# Side-chain swaps in a minibinder against a bacterial nucleotidyltransferase

The target is a bacterial nucleotidyltransferase.

Target sequence: MQKDDLVYLGHMLDTARKAFDKTRGKGRLDYDGDENLRLALAHLIQIIGEAARRVSSEGRTSHPEIPWSDIMGMRHKVVHDYLDVDEDIVWEVVTSDLPSLVSALERIVPPEEVGA

Starting binder sequence: GLSYEEIKEILREAQKENGFSAFALSIFVGALPKDMTRDEFLEKREEIIEDFLEDFKDDDELYKNAKERAKRFFEDVEKVIAER

Modelled complex:
């Protein structure tokens, strides 16, 4: 795994944690009624996807448990259709997929790593 | 014809059956025309898959894996459509 990969994996982890934490204690009705939350979550998913695209091919193939193509494809959709993003899907990504992604990334990204 | 919401539910059912992430739903739902026929949806699937794969064209292994995932996903979508 390339050294720079840990930077981008760390960005994915930090961003996924932030997105999931924003839903803590909230349900779908809270989400539907909070435009700022909806926009923030869509934006955070875009950031996760952008970081995933910067992880090297070697880094991605070393961690096949992460759904790279799905994550990178979501970034493409959010970037190209920002004002027409499906809010049901954004909510489902954050509440259903991000906990597993966080767990996988926590097994890969050490708390602190000194570069070479 | 199939409404946007009907197609979204069909894709969600296929996603659950295959254990695909909700990320995959965003790719395929977002490419759909509103108010399409079943035949129009099935005809568009090749275009949808190719748009999805474009981001992975410079990584042969990722491209191959993404293509196989998309094929299996759409096979299950067709199965769900047939069951309804």
């Amino acid at each position: 795994m390339q050294k720079d990969d840990l930077v981008y994996l760390g960005h994915m982890l930090d961003t996924a944690r932030k997105a999931f934490d924003k839903t803590r204690g909230k349900g779908r009705l809270d989400y539907d009624g909070d435009e700022n939350l909806r926009l923030a979550l869509a934006h955070l998913i875009q950031i996760i996807g952008e970081a995933a695209r910067r992880v090297s091919s070697e880094g991605r193939t070393s961690h096949p448990e992460i759904p790279w193509s799905d994550i990178m494809g979501m970034r493409h959709k959010v970037v190209h259709d920002y004002l027409d993003v499906d809010e049901d899907i954004v909510w489902e990504v954050v509440t259903s997929d991000l906990p597993s992604l966080v767990s996988a990334l926590e097994r890969i990204v050490p708390p602190e790593e000194v570069g070479a | 014809g199939l409404s946007y919401e009907e197609i979204k539910e069909i894709l969600r059912e296929a996603q659950k059956e295959n254990g695909f992430s909700a990320f995959a739903l965003s790719i395929f739902v977002g490419a759909l025309p509103k108010d399409m026929t079943r035949d129009e949806f099935l005809e568009k699937r090749e275009e949808i898959i190719e748009d999805f794969l474009e981001d992975f064209k410079d990584d042969d292994e990722l491209y191959k894996n993404a293509k196989e995932r998309a094929k299996r996903f759409f096979e299950d979508v067709e199965k769900v459509i047939a069951e309804r």

Every structure and effect described here comes from computational prediction, not from measurement.

## Step 1: S21N

The binder's Ser21 lies in a loop, with unknown contacts because the starting design has no reliable placement on the target. How does S21N compare in affinity with this parent sequence?

Prediction: It matches the parent closely. Trading one small polar side chain for another leaves the placement uncertain, and the swap is dropped.

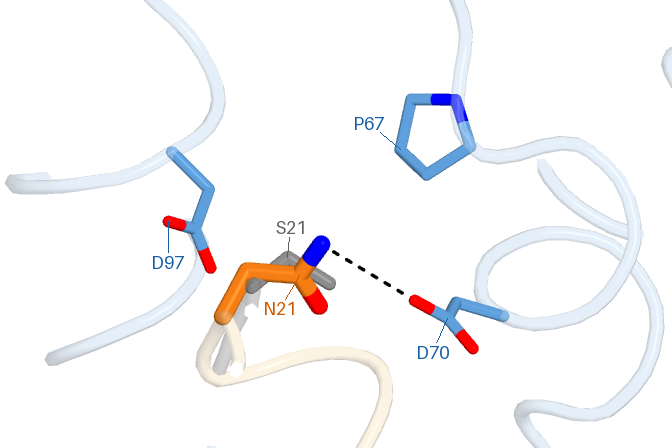
S21N, with the old side chain in gray, the new one in orange and target residues Pro67, Asp70 and Asp97 in blue. Throughout, dashed lines are the polar contacts of just the one model drawn; the text follows the consensus of the predictions, so the two can differ.

## Step 2: F52L

Phe52, in the binder's third helix, has no established partner. Does the F52L variant hold the target more tightly?

Prediction: Seemingly not; its grip stays similar. With the smaller leucine, there is still no trustworthy interface to interpret. Phe52 stays.

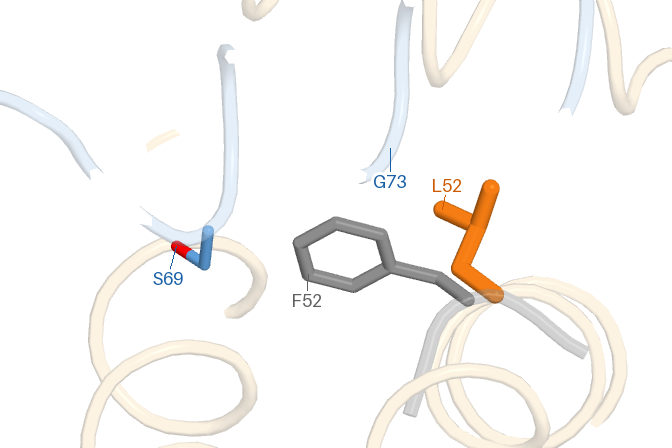
F52L with target residues Ser69 and Gly73.

## Step 3: I27V

The contacts of Ile27, in the binder's second helix, are likewise unresolved. Does I27V leave binding unchanged?

Prediction: Yes, essentially unchanged. Valine only grazes the target's Lys77, probably too lightly to matter, and is not kept.

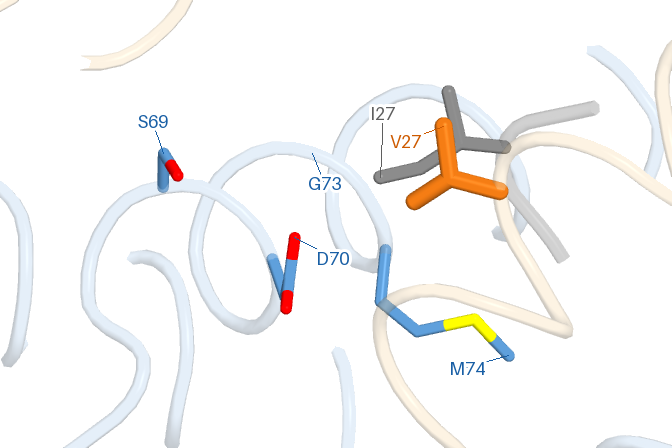
I27V with target residues Ser69, Asp70, Gly73 and Met74.

## Step 4: D59I

Asp59 sits in a binder loop, with no contacts that can be assigned. How does D59I compare with the parent sequence in affinity?

Prediction: It falls short. Losing the negative charge may be the cost, though the variant's placement is too doubtful to show why. Asp59 stays.

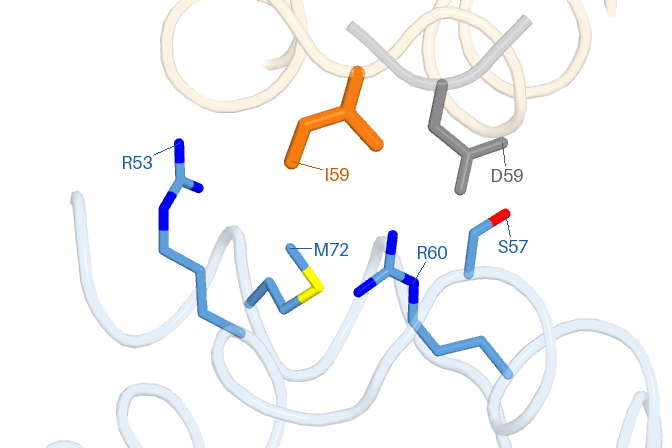
D59I with target residues Arg53, Ser57, Arg60 and Met72.

## Step 5: L62M

Leu62, in the binder's fourth helix, has no settled position against the target. Does L62M tighten the hold?

Prediction: Apparently not; the hold is much the same. A more flexible hydrophobic side chain leaves the docking unresolved, and the parent sequence stands.

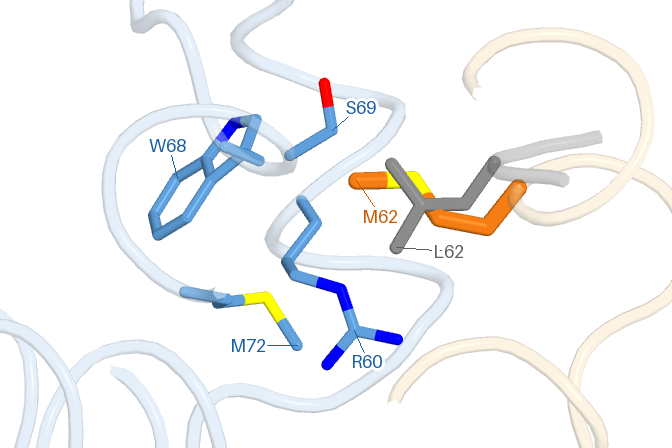
L62M with target residues Arg60, Trp68, Ser69 and Met72.

## Step 6: K8N and I27Y

Neither Lys8, in the binder's first helix, nor Ile27, in its second, has dependable contacts. Do K8N and I27Y together leave binding unchanged?

Prediction: Yes, about unchanged. Asn8 brushes the target's Val85, and Tyr27 rests against its Lys77. The swaps could each be neutral or could offset one another. Neither is carried forward from this step.

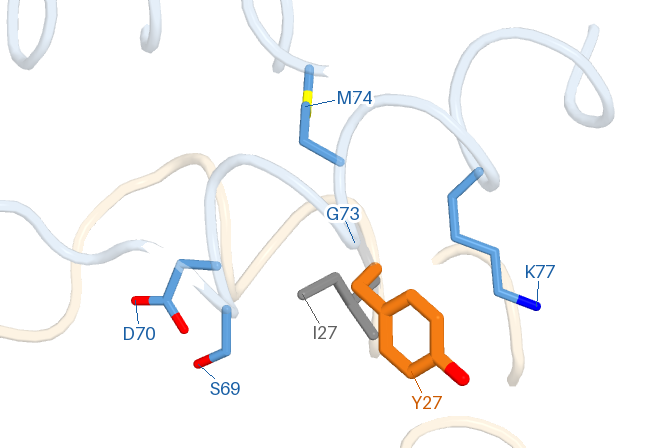
I27Y with target residues Ser69, Asp70, Gly73, Met74 and Lys77.

## Step 7: L25V, F56E and D59K

The binder's Leu25 (second helix), Phe56 (third helix) and Asp59 (loop) have undetermined partners. How does affinity compare after L25V, F56E and D59K?

Prediction: The variant falls short of the parent sequence and is dropped. It has no credible docking to explain the loss, which could come from the shortened side chain, the ring replaced by an acid, or the reversed charge.

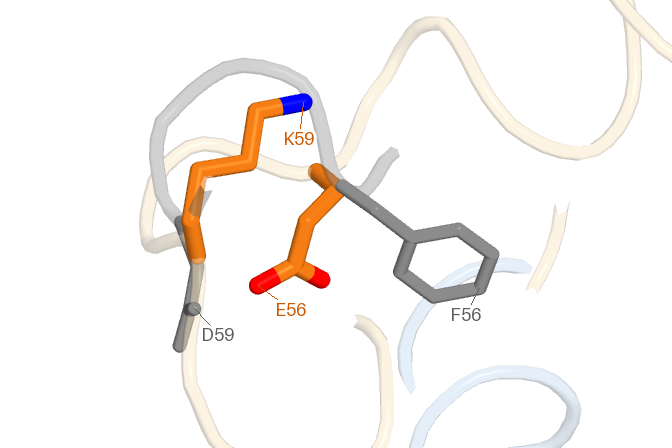
F56E and D59K, with the old binder laid onto the new pose and no target residue near enough to draw.

## Step 8: F56M

Phe56, in the binder's third helix, has no defined target contact. Does the F56M variant hold on more tightly?

Prediction: Seemingly yes. Met56 lies against the target's Ser69, and the binder now has a credible placement. A flexible, uncharged chain may fit where a rigid ring does not. F56M enters the parent sequence.

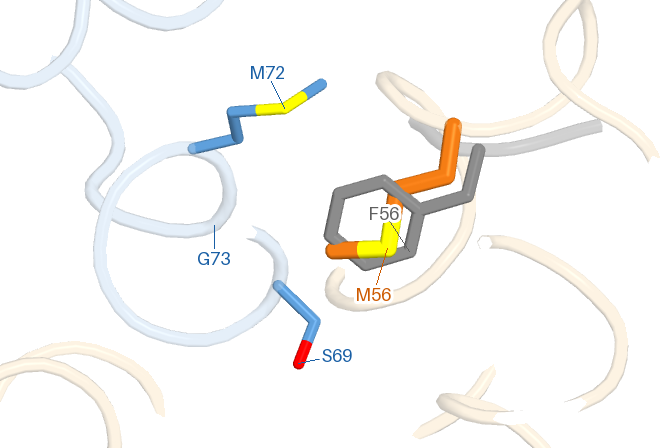
F56M with target residues Ser69, Met72 and Gly73.

## Step 9: A24M

Ala24, in the binder's second helix, rests against the target's Asp70. Does A24M leave binding unchanged?

Prediction: Yes, near enough. Met24 also meets Asp70, while the binder's Ser21 stops packing there. The extra bulk seems to bring no net benefit, and Ala24 stays.

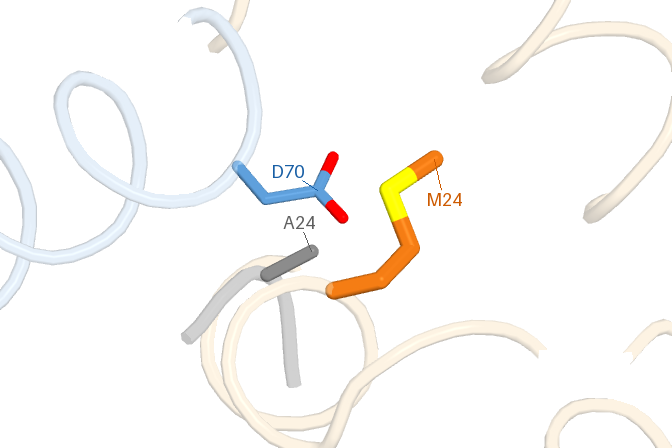
A24M with the target's Asp70.

## Step 10: A31L and F52V

The binder's Ala31, in the second helix, makes no lasting target contact, while its Phe52 leans on the target's Ser69. How does A31L with F52V compare in affinity?

Prediction: It falls short of the parent sequence. Leu31 skims the target's His76, Val52 has no steady partner, and the binder's Ser26 and Ile27 come away from the target's Met74. Lost packing is the likely cause, but either swap could be responsible. Both are dropped.

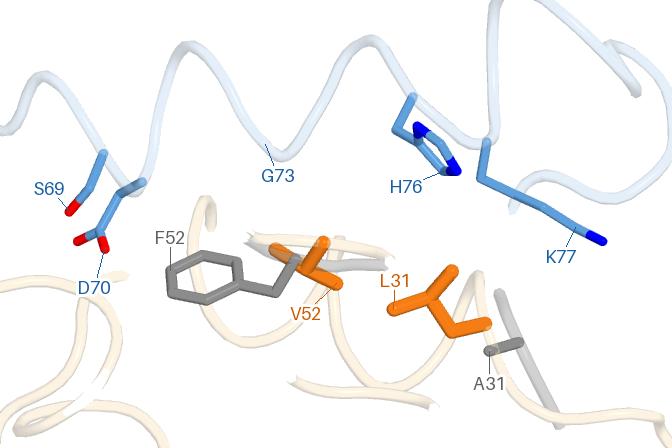
F52V and A31L with target residues Ser69, Asp70, Gly73, His76 and Lys77.

## Step 11: D59T

The binder's loop residue Asp59 now touches and hydrogen-bonds to the target's Ser57 and forms a salt bridge with its Arg60. Does D59T tighten the grip?

Prediction: Seemingly not; the grip loosens greatly, and the placement becomes uncertain. Threonine can hydrogen-bond but cannot pair charges with Arg60. A need for the negative charge would also fit the isoleucine and lysine results. Asp59 stays.

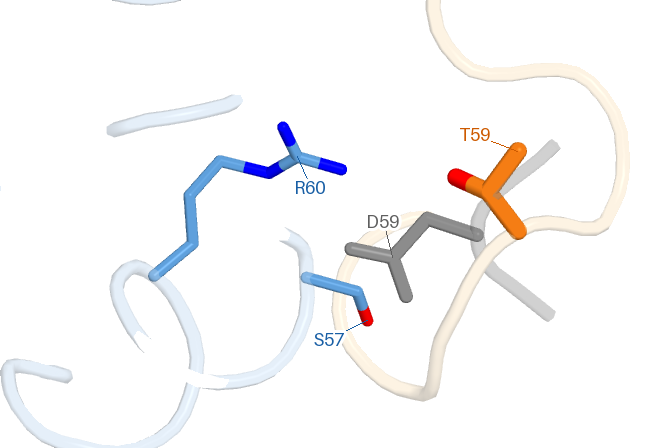
D59T with target residues Ser57 and Arg60.

## Step 12: A24N

The binder's Ala24 presents a methyl group to the target's Asp70. Does the polar swap A24N leave binding unchanged?

Prediction: Yes, much the same. Asn24 adds a hydrogen bond to Asp70, and the binder's Asp51, Glu54 and Asp55 reach the target's His76, while binder Ser21 loses its packing on Asp70. Added contacts need not improve predicted affinity, and the swap is set aside.

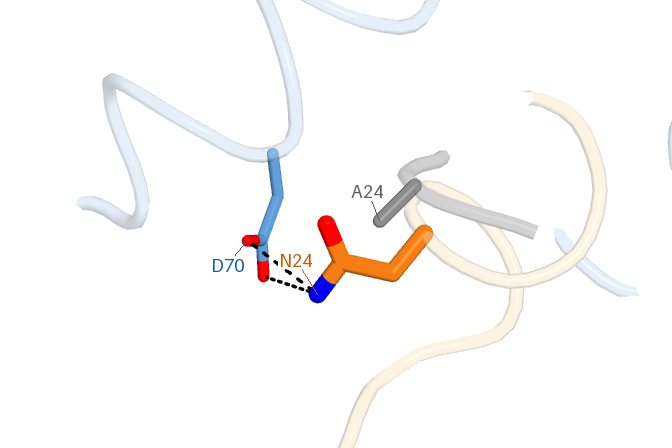
A24N with the target's Asp70.

## Step 13: I27Y

The binder's Ile27 now lies against the target's Gly73 and Met74. How does I27Y alone compare with the parent sequence in affinity?

Prediction: It outperforms the parent and is kept. Tyr27 meets the target's Arg75, binder Phe23 reaches target Ile48 and Leu101, and binder Met56 reaches target Met72, although binder Ser26 leaves target Met74 and Ile89. The larger ring may reseat the helix. Its lack of benefit in step 6 could reflect the accompanying K8N or the absence of Met56.

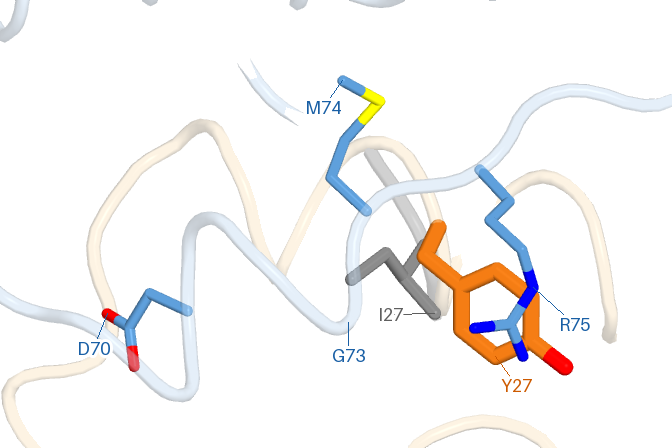
I27Y with target residues Asp70, Gly73, Met74 and Arg75.

## Step 14: F52K

In this parent sequence, the binder's Phe52 covers the target's Gly73. Does the F52K variant hold on more tightly?

Prediction: Seemingly not; its grip weakens sharply, and no reliable docking remains. Glycine leaves a flat patch of helix exposed, which probably suits a ring better than a charged chain. Phe52 stays.

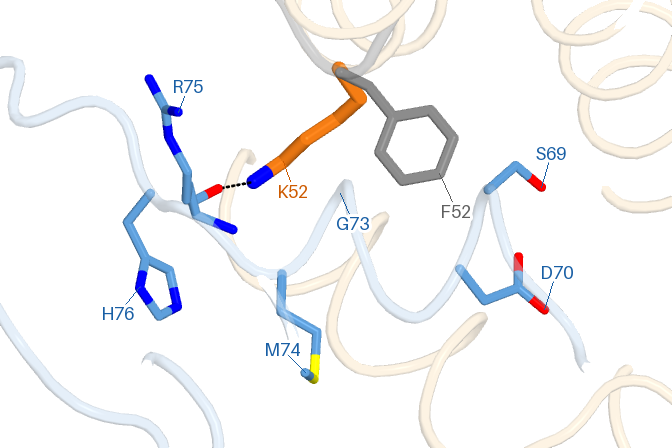
F52K with target residues Ser69, Asp70, Gly73, Met74, Arg75 and His76.

## Step 15: R69M

Arg69, in the binder's fourth helix, hydrogen-bonds to the target's Ser69 and forms a salt bridge with its Asp70. Does R69M leave binding unchanged?

Prediction: No, binding drops steeply. Met69 touches Asp70 but makes neither polar link, and the binder's Lys8, Phe20 and Phe23 each lose some packing. Arginine's charged tip appears to steady the wider interface, and it stays.

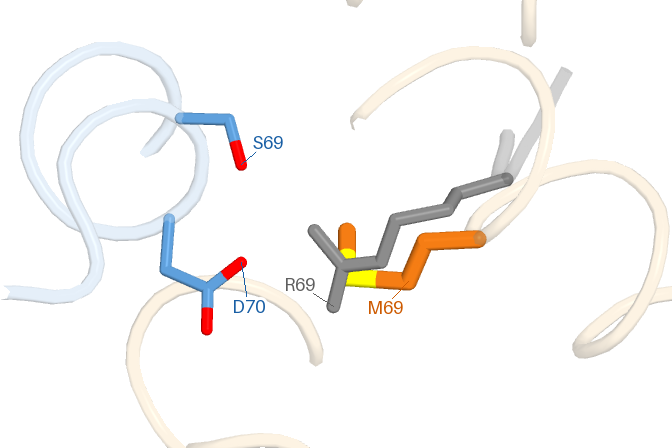
R69M with target residues Ser69 and Asp70.

## Step 16: A22N

Ala22, in the binder's second helix, nestles against the target's Glu92 and Val93 and makes a backbone hydrogen bond to its Asp97. How does A22N compare in affinity?

Prediction: It outperforms the parent sequence. Asn22 retains those contacts and adds packing and a side-chain hydrogen bond with Asp97. Its amide is a natural donor to a carboxylate, which plausibly explains the gain. A22N is carried forward.

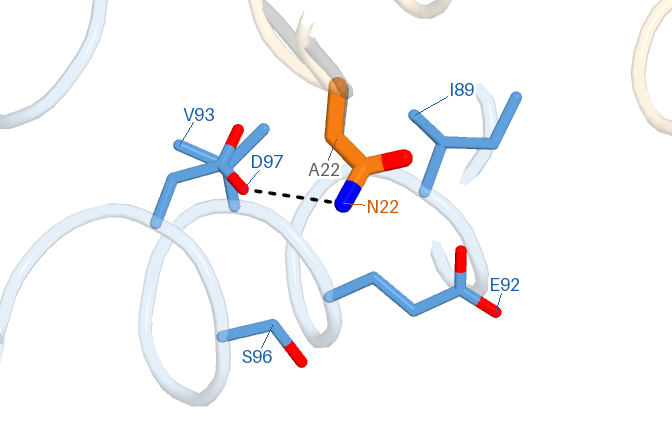
A22N with target residues Ile89, Glu92, Val93, Ser96 and Asp97.

## Step 17: S26L, D60E and V80G

Ser26, in the binder's second helix, hydrogen-bonds to the target's His76. Asp60 and Val80, in the binder's fourth helix, have no regular target partners. Do S26L, D60E and V80G tighten the hold?

Prediction: Seemingly yes, by a wide margin, and all three are kept. Leu26 settles against the target's Met74, Ile89 and Val90, while Glu60 and Gly80 make no steady contact. Binder Phe23 gains target Ile45 and loses Leu101, binder Leu62 gains target Trp68, and binder Tyr27 leaves target Arg75. Covering a hydrophobic patch with leucine is a plausible explanation, but no variant isolates that swap.

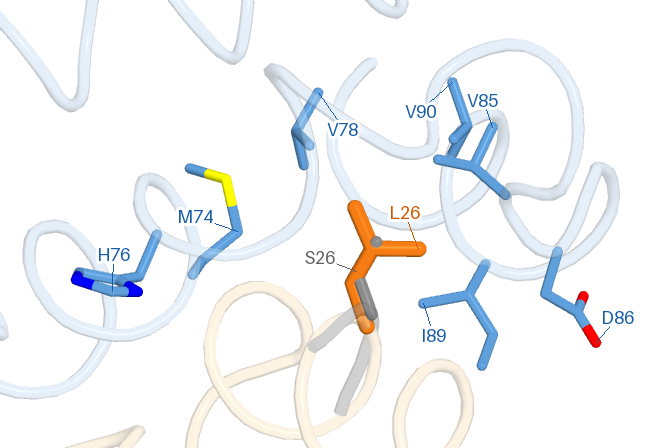
S26L with target residues Met74, His76, Val78, Val85, Asp86, Ile89 and Val90.

## Step 18: A24G and R38A

The binder's Ala24 still touches the target's Asp70, while Arg38, in the binder's third helix, has no stable target contact. Do A24G and R38A leave binding unchanged?

Prediction: No, binding goes up, and both swaps are kept. Gly24 hardly reaches Asp70. Binder Ser21 shifts its packing from target Asp70 to Pro67, binder Phe23 regains target Leu101, and binder Phe52 meets Asp70, while binder Leu62 leaves target Trp68. Removing the methyl group may let neighbors settle, though R38A could also contribute.

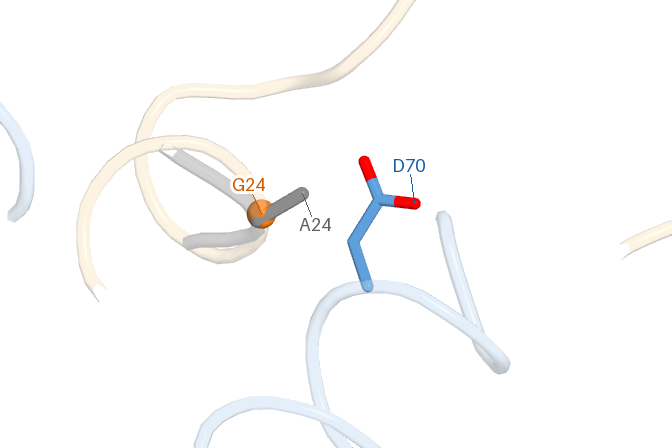
A24G with the target's Asp70.

## Step 19: K8L, F20Y and R69Y

The binder's Lys8 forms salt bridges with the target's Asp86 and Asp88 and touches its Ile89. Binder Phe20, in a loop, rests on target Asp70, and binder Arg69 bonds to target Ser69 and Asp70. How does affinity compare after K8L, F20Y and R69Y?

Prediction: The variant falls far short of the parent sequence and is dropped. Leu8 loses steady contact, Tyr20 only grazes Asp70, and Tyr69 touches and hydrogen-bonds to Asp70 without pairing charges. Binder Tyr4 also loses its hydrogen bond to Asp86, and new contacts from binder Asp51 and Phe52 do not compensate. The missing salt bridges probably matter, as with R69M, but the swaps' effects cannot be separated.

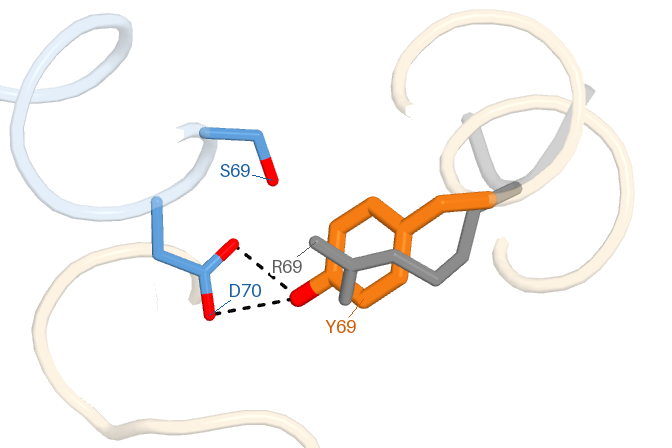
R69Y with target residues Ser69 and Asp70.

## Which design comes out best?

The design from step 18 is predicted to bind far better than the start, with a confidently modelled interface. It carries A22N, A24G, S26L, I27Y, R38A, F56M, D60E and V80G.

Final binder sequence: GLSYEEIKEILREAQKENGFSNFGLLYFVGALPKDMTADEFLEKREEIIEDFLEDMKDDEELYKNAKERAKRFFEDVEKGIAER

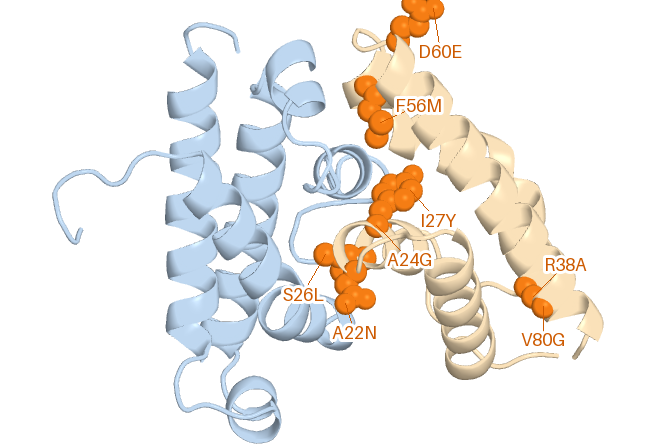
The whole final complex, with the target in pale blue, the binder in pale orange and side chains that differ from the start as orange spheres.

## What does this target want from a binder?

The predictions favor a hydrophobic center on the binder's second helix. Phe23 sits among target residues including Ile45, Ile71, Met74, Val93, Leu98 and Leu101. Binder Leu26 covers target Met74, Ile89 and Val90, and binder Tyr27 ends up over target Gly73 and Met74. On the binder's third helix, they favor an aromatic ring at 52, against target Gly73, and a flexible methionine at 56, against target Ser69.

Around that center, they favor side chains that complement the target's charges. The binder offers an amide at 22 for Asp97, an acid at 59 for Arg60, and arginine at 69 for Asp70. Its Lys8 pairs with target Asp86 and Asp88, though it is never varied alone. Extra bulk at binder position 24 brings no predicted gain, and the support for Gly24 and Leu26 comes only from combined swaps.

The changes to avoid, on these predictions, are placing lysine at binder position 52 and removing the charge at 59 or 69. A neutral side chain that can still pack or hydrogen-bond appears to be a poor substitute for either salt bridge.